Client: A phenylalanine sits at the heart of this site on the constitutive methylated-DNA--protein-cysteine methyltransferase from Alphaproteobacteria.

The target sequence is: MNLDKTNIFGSIRTPIGIISVQEKNKKILSLNWTNRIIEPSTPLLIKTLLKIKNYFEKKKDICSIPIKLDKTDAQIKILLAIMNIPIGRFTTYGKLAKQLNTHPRFVGYTCSINPLPLIIPCHRILSVDKKIGGYSCGKGKETKLWLLKHEKIYL

The starting minibinder, 69 residues long, is: QKEEEEEKIKKEAKKVIEKINKLMEKNGEDPAELIEELYAAVNGDNPKAFLKFLKEMLKEMEEDFKKQQ

In silico complex, binder last:
Amino acid sequence: MNLDKTNIFGSIRTPIGIISVQEKNKKILSLNWTNRIIEPSTPLLIKTLLKIKNYFEKKKDICSIPIKLDKTDAQIKILLAIMNIPIGRFTTYGKLAKQLNTHPRFVGYTCSINPLPLIIPCHRILSVDKKIGGYSCGKGKETKLWLLKHEKIYL
Amino acid sequence: QKEEEEEKIKKEAKKVIEKINKLMEKNGEDPAELIEELYAAVNGDNPKAFLKFLKEMLKEMEEDFKKQQ
């Protein structure tokens, strides 16, 4: 059986909860909150979870992870643009929408369906006047606020 | 049962997208790229959440165009 065709999971404890990462075909497909500890069993899962650990412990950005996005072309364009926002930086829904020639609410919707939070750092997208905006992951806005404070982005 | 409800939601979503299309055209804006993006997203994983987003977007746009009068 070719391991590239099976779904494989690994998880890690973090300050914002237990985070599980899914691998398929040597790509990371999803990141979710879970209540289970799953020992990572592949080099990609081990490397990915280590980068997540280092983000929390050493404030290192999470980068160079092979991902697969099963979204529309417009949604992928938005998610990839978000992935390029560095740790400690932010933008707004309106500014990103203008850059990508789309609507701010469509950017917000796309953030709400982000399959890879942290790796695609949608918590770095704010409403105007540094208002927090929404967050669909973890404990919602509480988790987003924690991440922003961790990155020294003060609202 | 669930698939029938989702199909009804997707049909309603398409109707709201068409209202957004007509509203943009009526107000002199070119809807083509945005409308294409919205139609492509109809078949996503959460049609109910997408429909809610579309209704909020339409309402916001209607309010914005009224302010221009």

How do they meet?

Consultant: That phenylalanine, target F106, lies against binder E37 and L38 from helix 2 and F53 from helix 3. Nearby, binder L34 and M57 meet target H103, binder F50 rests on target Y109, and binder E60 forms a salt bridge with target R105. However believable, all these structures and binding outcomes are computed, not measured.

Client: What does N46H do, in a binder loop?

Consultant: Predicted binding is stronger. N46 has no lasting contact, whereas histidine rests against target I113, probably because its ring offers that nonpolar side chain a broader surface. This design becomes the reference, the best so far, on which the next swap is made.

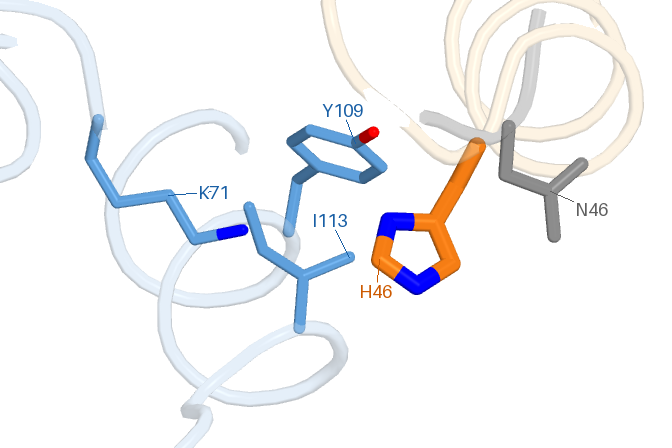
N46H near target K71, Y109 and I113, with the old side chain gray, the new one orange and target residues blue. Only one of the repeated predictions is pictured each time, with dashes for its possible hydrogen bonds; the text follows the consensus of the predictions, so the two can differ.

Client: And A40V, in helix 2?

Consultant: It brings a large predicted loss, so A40 stays. Both side chains touch target T72, but binder F53 loses its contact with target F106. The branched valine may need more room and shift the binder.

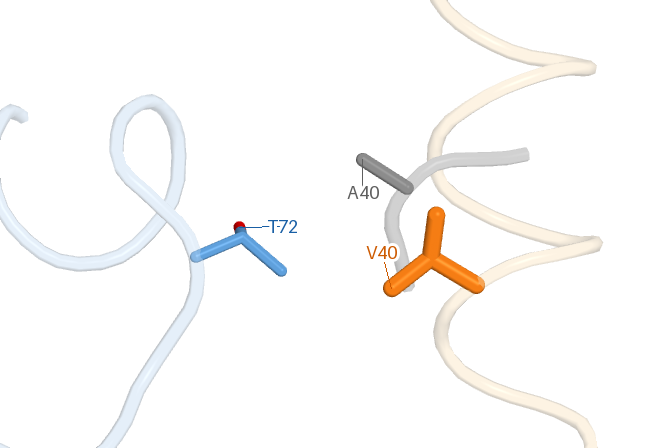
A40V beside target T72.

Client: How does F50I fare, in helix 3?

Consultant: Predicted binding is far weaker, and the swap is dropped. F50 lies against target Y109, while the isoleucine design cannot be placed reliably on the target. An aromatic ring may suit that tyrosine better, though there are no trustworthy new contacts to compare.

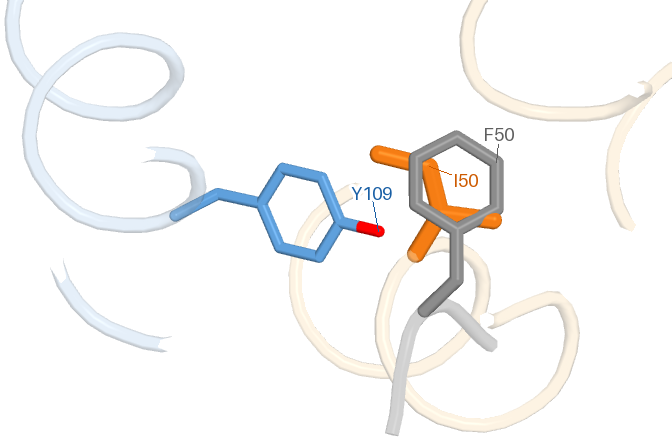
F50I with target Y109.

Client: What about its neighbor, A49K?

Consultant: That is a predicted gain, and K49 joins the reference. Alanine only grazes target Y109. Lysine lies against target S112 and hydrogen-bonds to its backbone, so its reach and polar tip are plausibly what help.

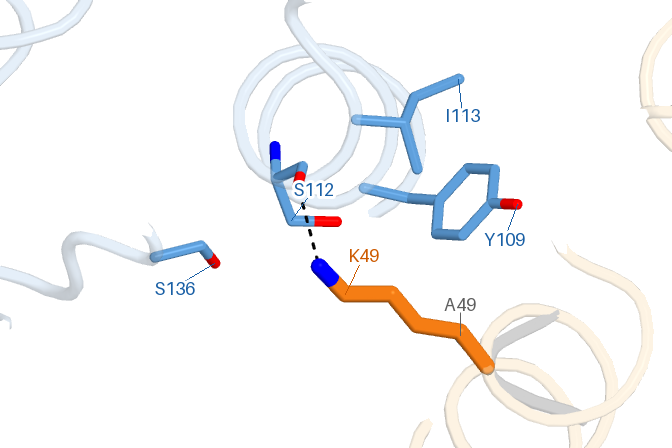
A49K among target Y109, S112, I113 and S136.

Client: Farther along helix 3, what does E60Q do?

Consultant: Predicted binding is about the same, and the reference keeps E60. Glutamine still touches target R105 but has no charge for the salt bridge, which suggests that this pairing contributes little.

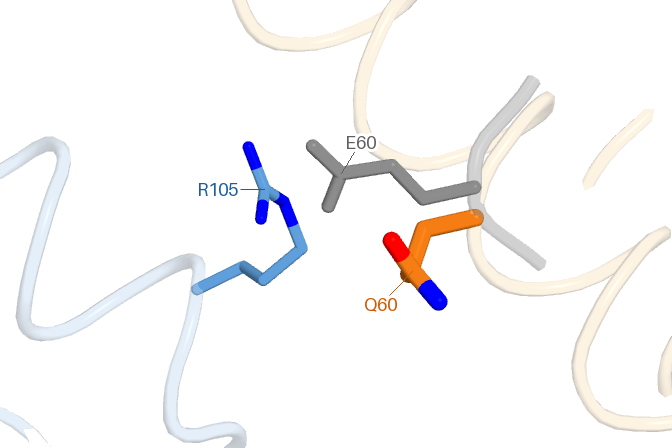
E60Q next to target R105.

Client: And E60P at the same position?

Consultant: The prediction is again level, so the reference stands. Proline gives up the salt bridge and scarcely reaches target R105. It usually disturbs helices, but may be tolerated this late in the chain.

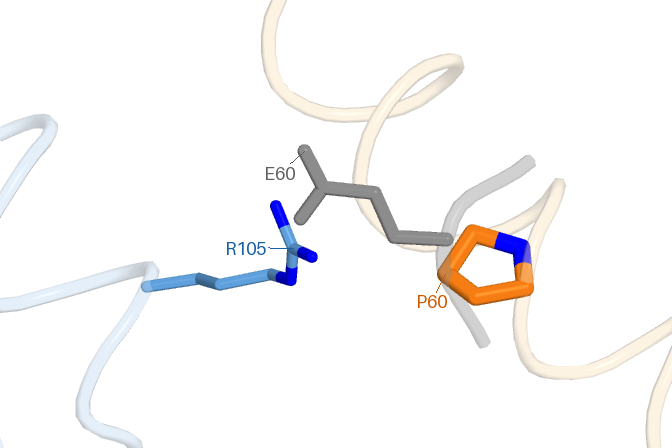
E60P next to target R105.

Client: What if E37K reverses a charge in helix 2?

Consultant: Predicted binding hardly changes, and the swap is not kept. Both residues lie against target A74 and F106, while the hydrogen bond moves from target T102 to the backbone of N101. The carbon stem they share may matter more than the charge.

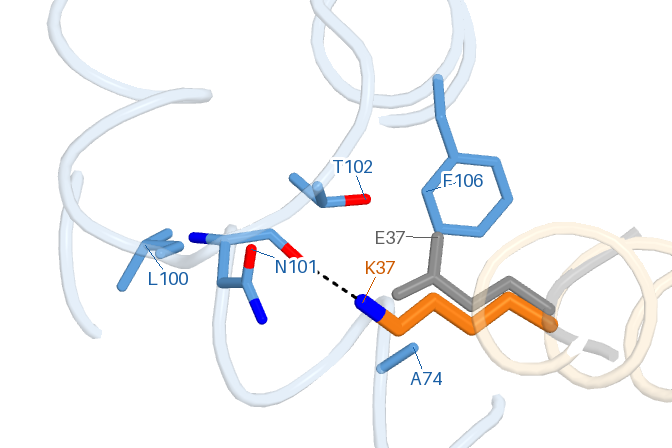
E37K with target A74, L100, N101, T102 and F106.

Client: How about E37Y?

Consultant: It is predicted to impair binding, so E37 remains. Tyrosine keeps the contacts with target A74 and F106, and touches T102 without the hydrogen bond. Its rigid ring may be too bulky for this spot.

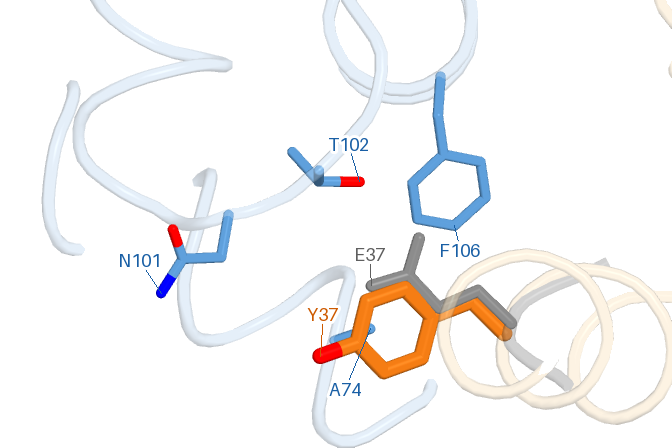
E37Y with target A74, N101, T102 and F106.

Client: What comes of pairing E33M in helix 2 with K49P in helix 3?

Consultant: A large predicted loss, and neither is kept. Methionine touches target N101 without glutamate's hydrogen bond. Proline abandons target S112 and only brushes Y109. The lost S112 bond and a strained helix are plausible causes, but this design cannot separate the swaps.

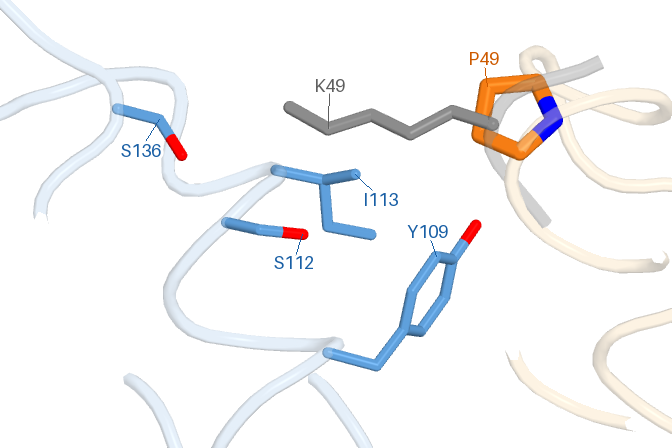
K49P among target Y109, S112, I113 and S136.

Client: Back in the loop, how does H46I do?

Consultant: Predicted binding is weaker, so histidine stays. Isoleucine loses the contact with target I113 and merely skims Y109. Side-chain shape seems to count for more here than being hydrophobic.

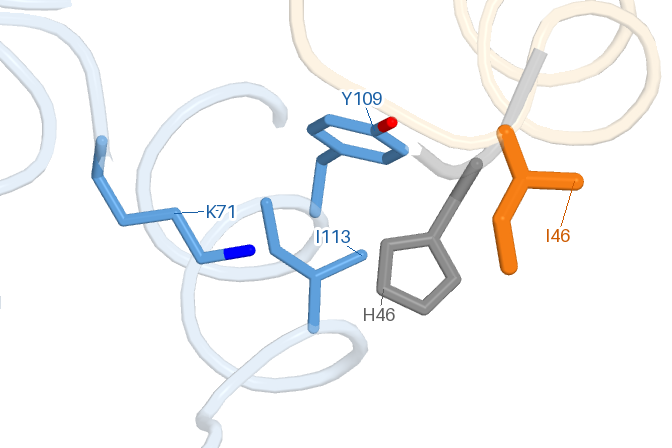
H46I near target K71, Y109 and I113.

Client: And E29V, in the loop before helix 2?

Consultant: It is predicted to improve binding, and V29 enters the reference. Neither residue has a steady contact with the target, so the contacts do not explain the result.

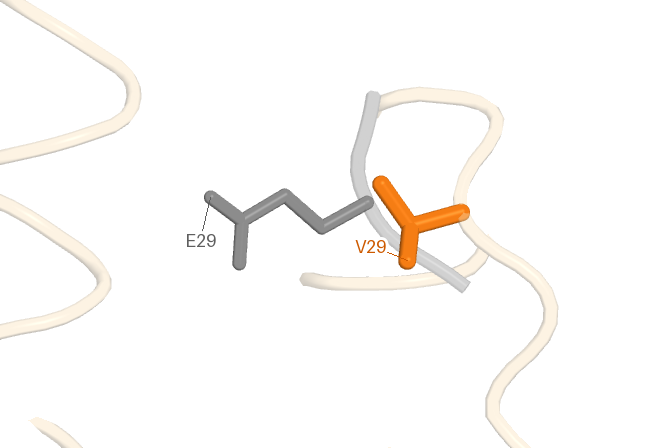
E29V, with no target residue close enough to draw.

Client: What does M57S do in helix 3?

Consultant: Predicted binding is much weaker, and M57 is retained. Methionine rests on target H103, whereas the short serine only grazes R105. Binder K49 gains contact with target S112, apparently too little to offset the missing nonpolar bulk.

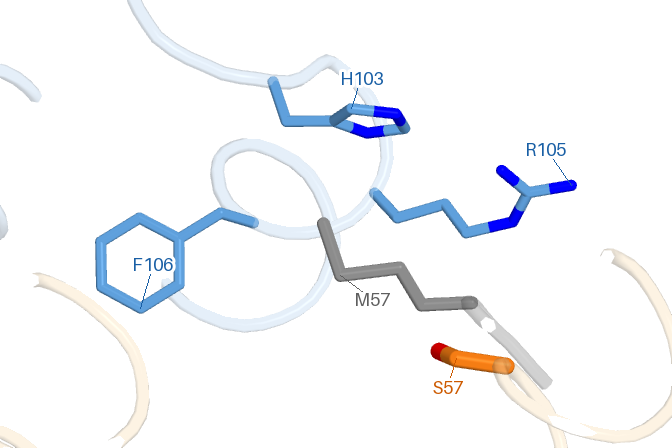
M57S with target H103, R105 and F106.

Client: How does E33K turn out, in helix 2?

Consultant: It gives a predicted gain and is carried forward. In the current reference, E33 hardly reaches target N101, while lysine settles against it. The longer, flexible chain probably spans the gap more easily.

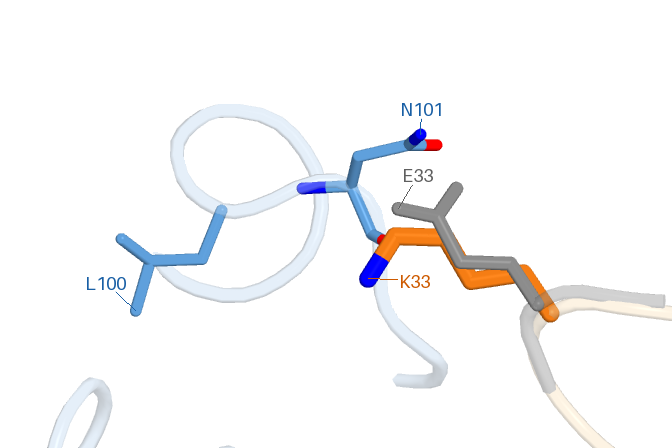
E33K beside target L100 and N101.

Client: What about I9H, in helix 1?

Consultant: There is no real change in predicted binding, and I9 stays. Neither side chain engages the target, which fits that result.

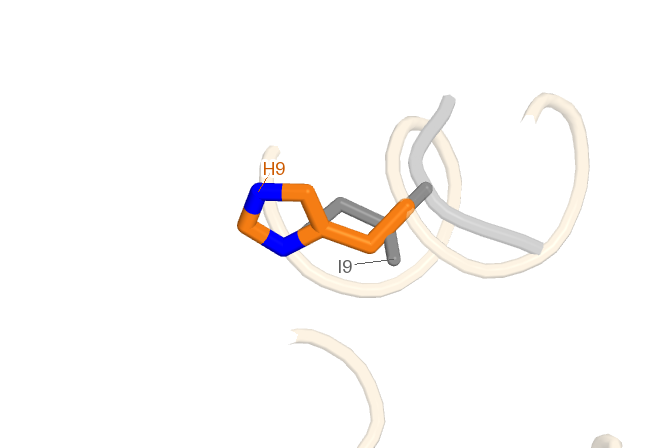
I9H, with no target residue near enough to show.

Client: And L34F, in helix 2?

Consultant: That swap is predicted to impair binding and is set aside. Leucine touches target H103, and phenylalanine reaches F106 as well. The larger ring may crowd its neighbors, so added contact need not mean a better fit.

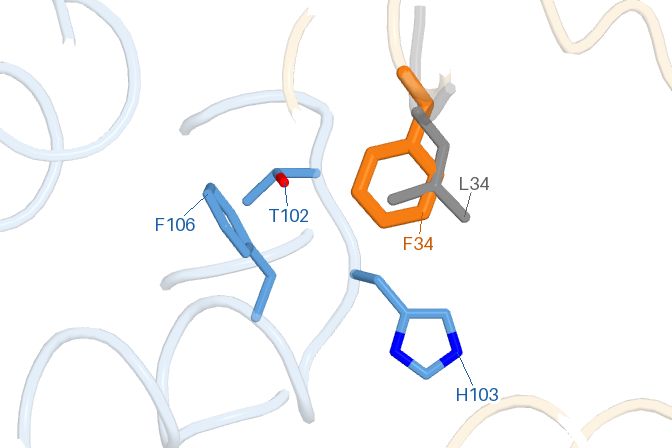
L34F with target T102, H103 and F106.

Client: What happens when E37D and E60D shorten acidic side chains in helices 2 and 3?

Consultant: Predicted binding is stronger, and both enter the reference. D37 stays against target A74 and F106 without the T102 hydrogen bond. D60 keeps the salt bridge to target R105 but no longer lies along it. Elsewhere, binder E56, M57 and M61 gain contacts with target R105, F106 and H103 respectively, while binder D45 loses a salt bridge to target K71. Shorter side chains may let helix 3 settle closer, though neither swap can be credited alone.

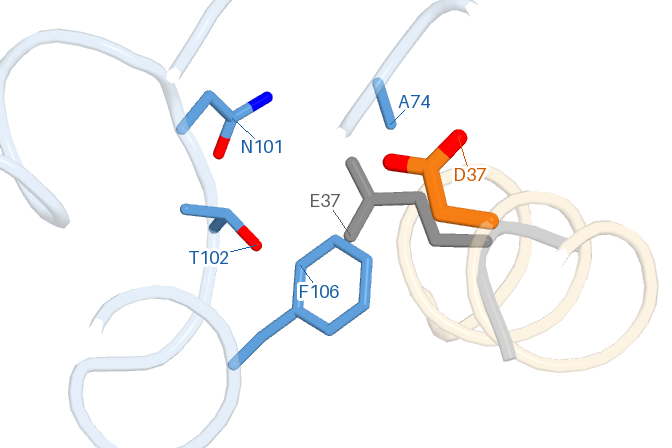
E37D with target A74, N101, T102 and F106.

Client: How does M61K fare, in helix 3?

Consultant: The predicted loss is large, so M61 stays. Methionine sits against target H103, which lysine scarcely reaches. Binder K33 also loses its contact and backbone hydrogen bond with target N101, and binder M57 leaves target F106. A charge here seems to unsettle the wider interface.

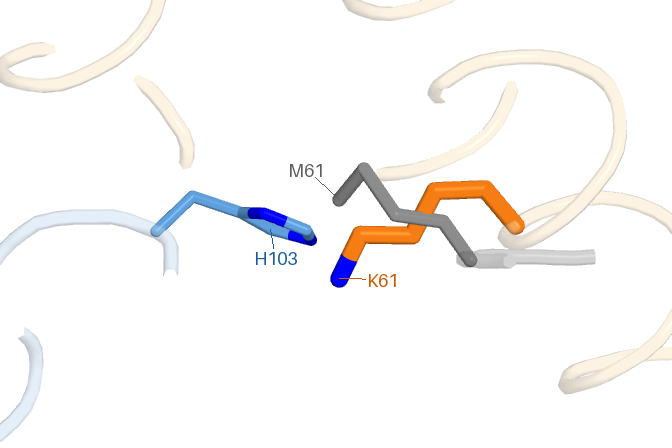
M61K beside target H103.

Client: And D37A in helix 2 together with M57D in helix 3?

Consultant: Predicted binding is far weaker, and the reference is unchanged. Alanine keeps target F106 but loses A74. D57 forms a salt bridge with target R105 but gives up H103 and F106. Binder D45 regains its bridge to target K71, while binder K33 loses its hydrogen bond to target N101 and binder E56 no longer lies against R105. Losing methionine is a likely cause, given M57S, but D37A may contribute.

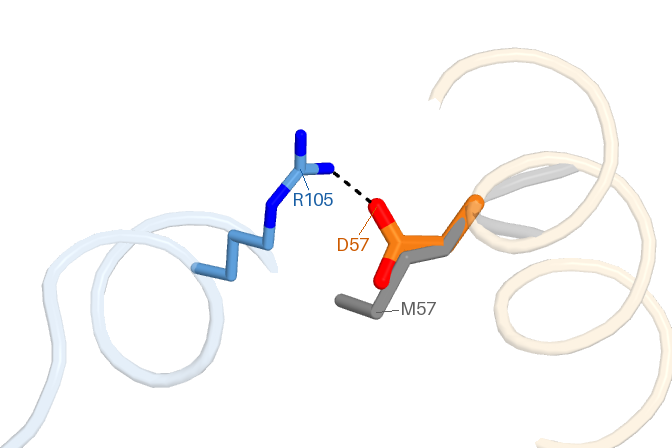
M57D near target R105, with the old binder laid onto the new pose.

Client: Which design is best overall?

Consultant: The one carrying E29V, E33K, E37D, N46H, A49K and E60D. Its predicted binding is far stronger than the starting design's, and its interface is modelled with confidence.

Its sequence is: QKEEEEEKIKKEAKKVIEKINKLMEKNGVDPAKLIEDLYAAVNGDHPKKFLKFLKEMLKDMEEDFKKQQ

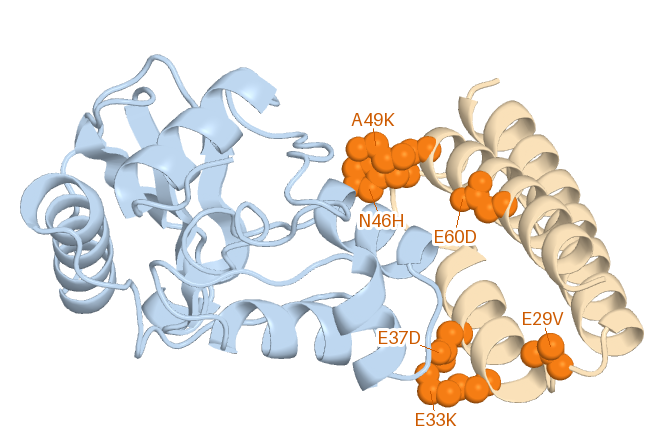
The whole final complex, with the target pale blue, the binder pale orange and side chains that differ from the start as orange spheres.

Client: So what does this target want from a binder?

Consultant: The predictions favor a nonpolar core over target H103, F106 and Y109, made of binder leucines at 34 and 38, aromatic rings at 50 and 53, and methionines at 57 and 61. The case for L38 and F53 rests on contacts alone. Around that core, they favor binder lysines at 33 and 49 reaching the backbone of target N101 and S112, histidine at 46 against target I113, and a small alanine at 40 beside target T72. Aspartates at binder 37 and 60 are favored as a pair, although neither position seems to require a negative charge.

They disfavor extra bulk at binder 34, 37 and 40, isoleucine at 46 or 50, and polar or charged replacements for the core methionines. On this surface, preserving a snug nonpolar fit appears to matter more to predicted binding than adding salt bridges.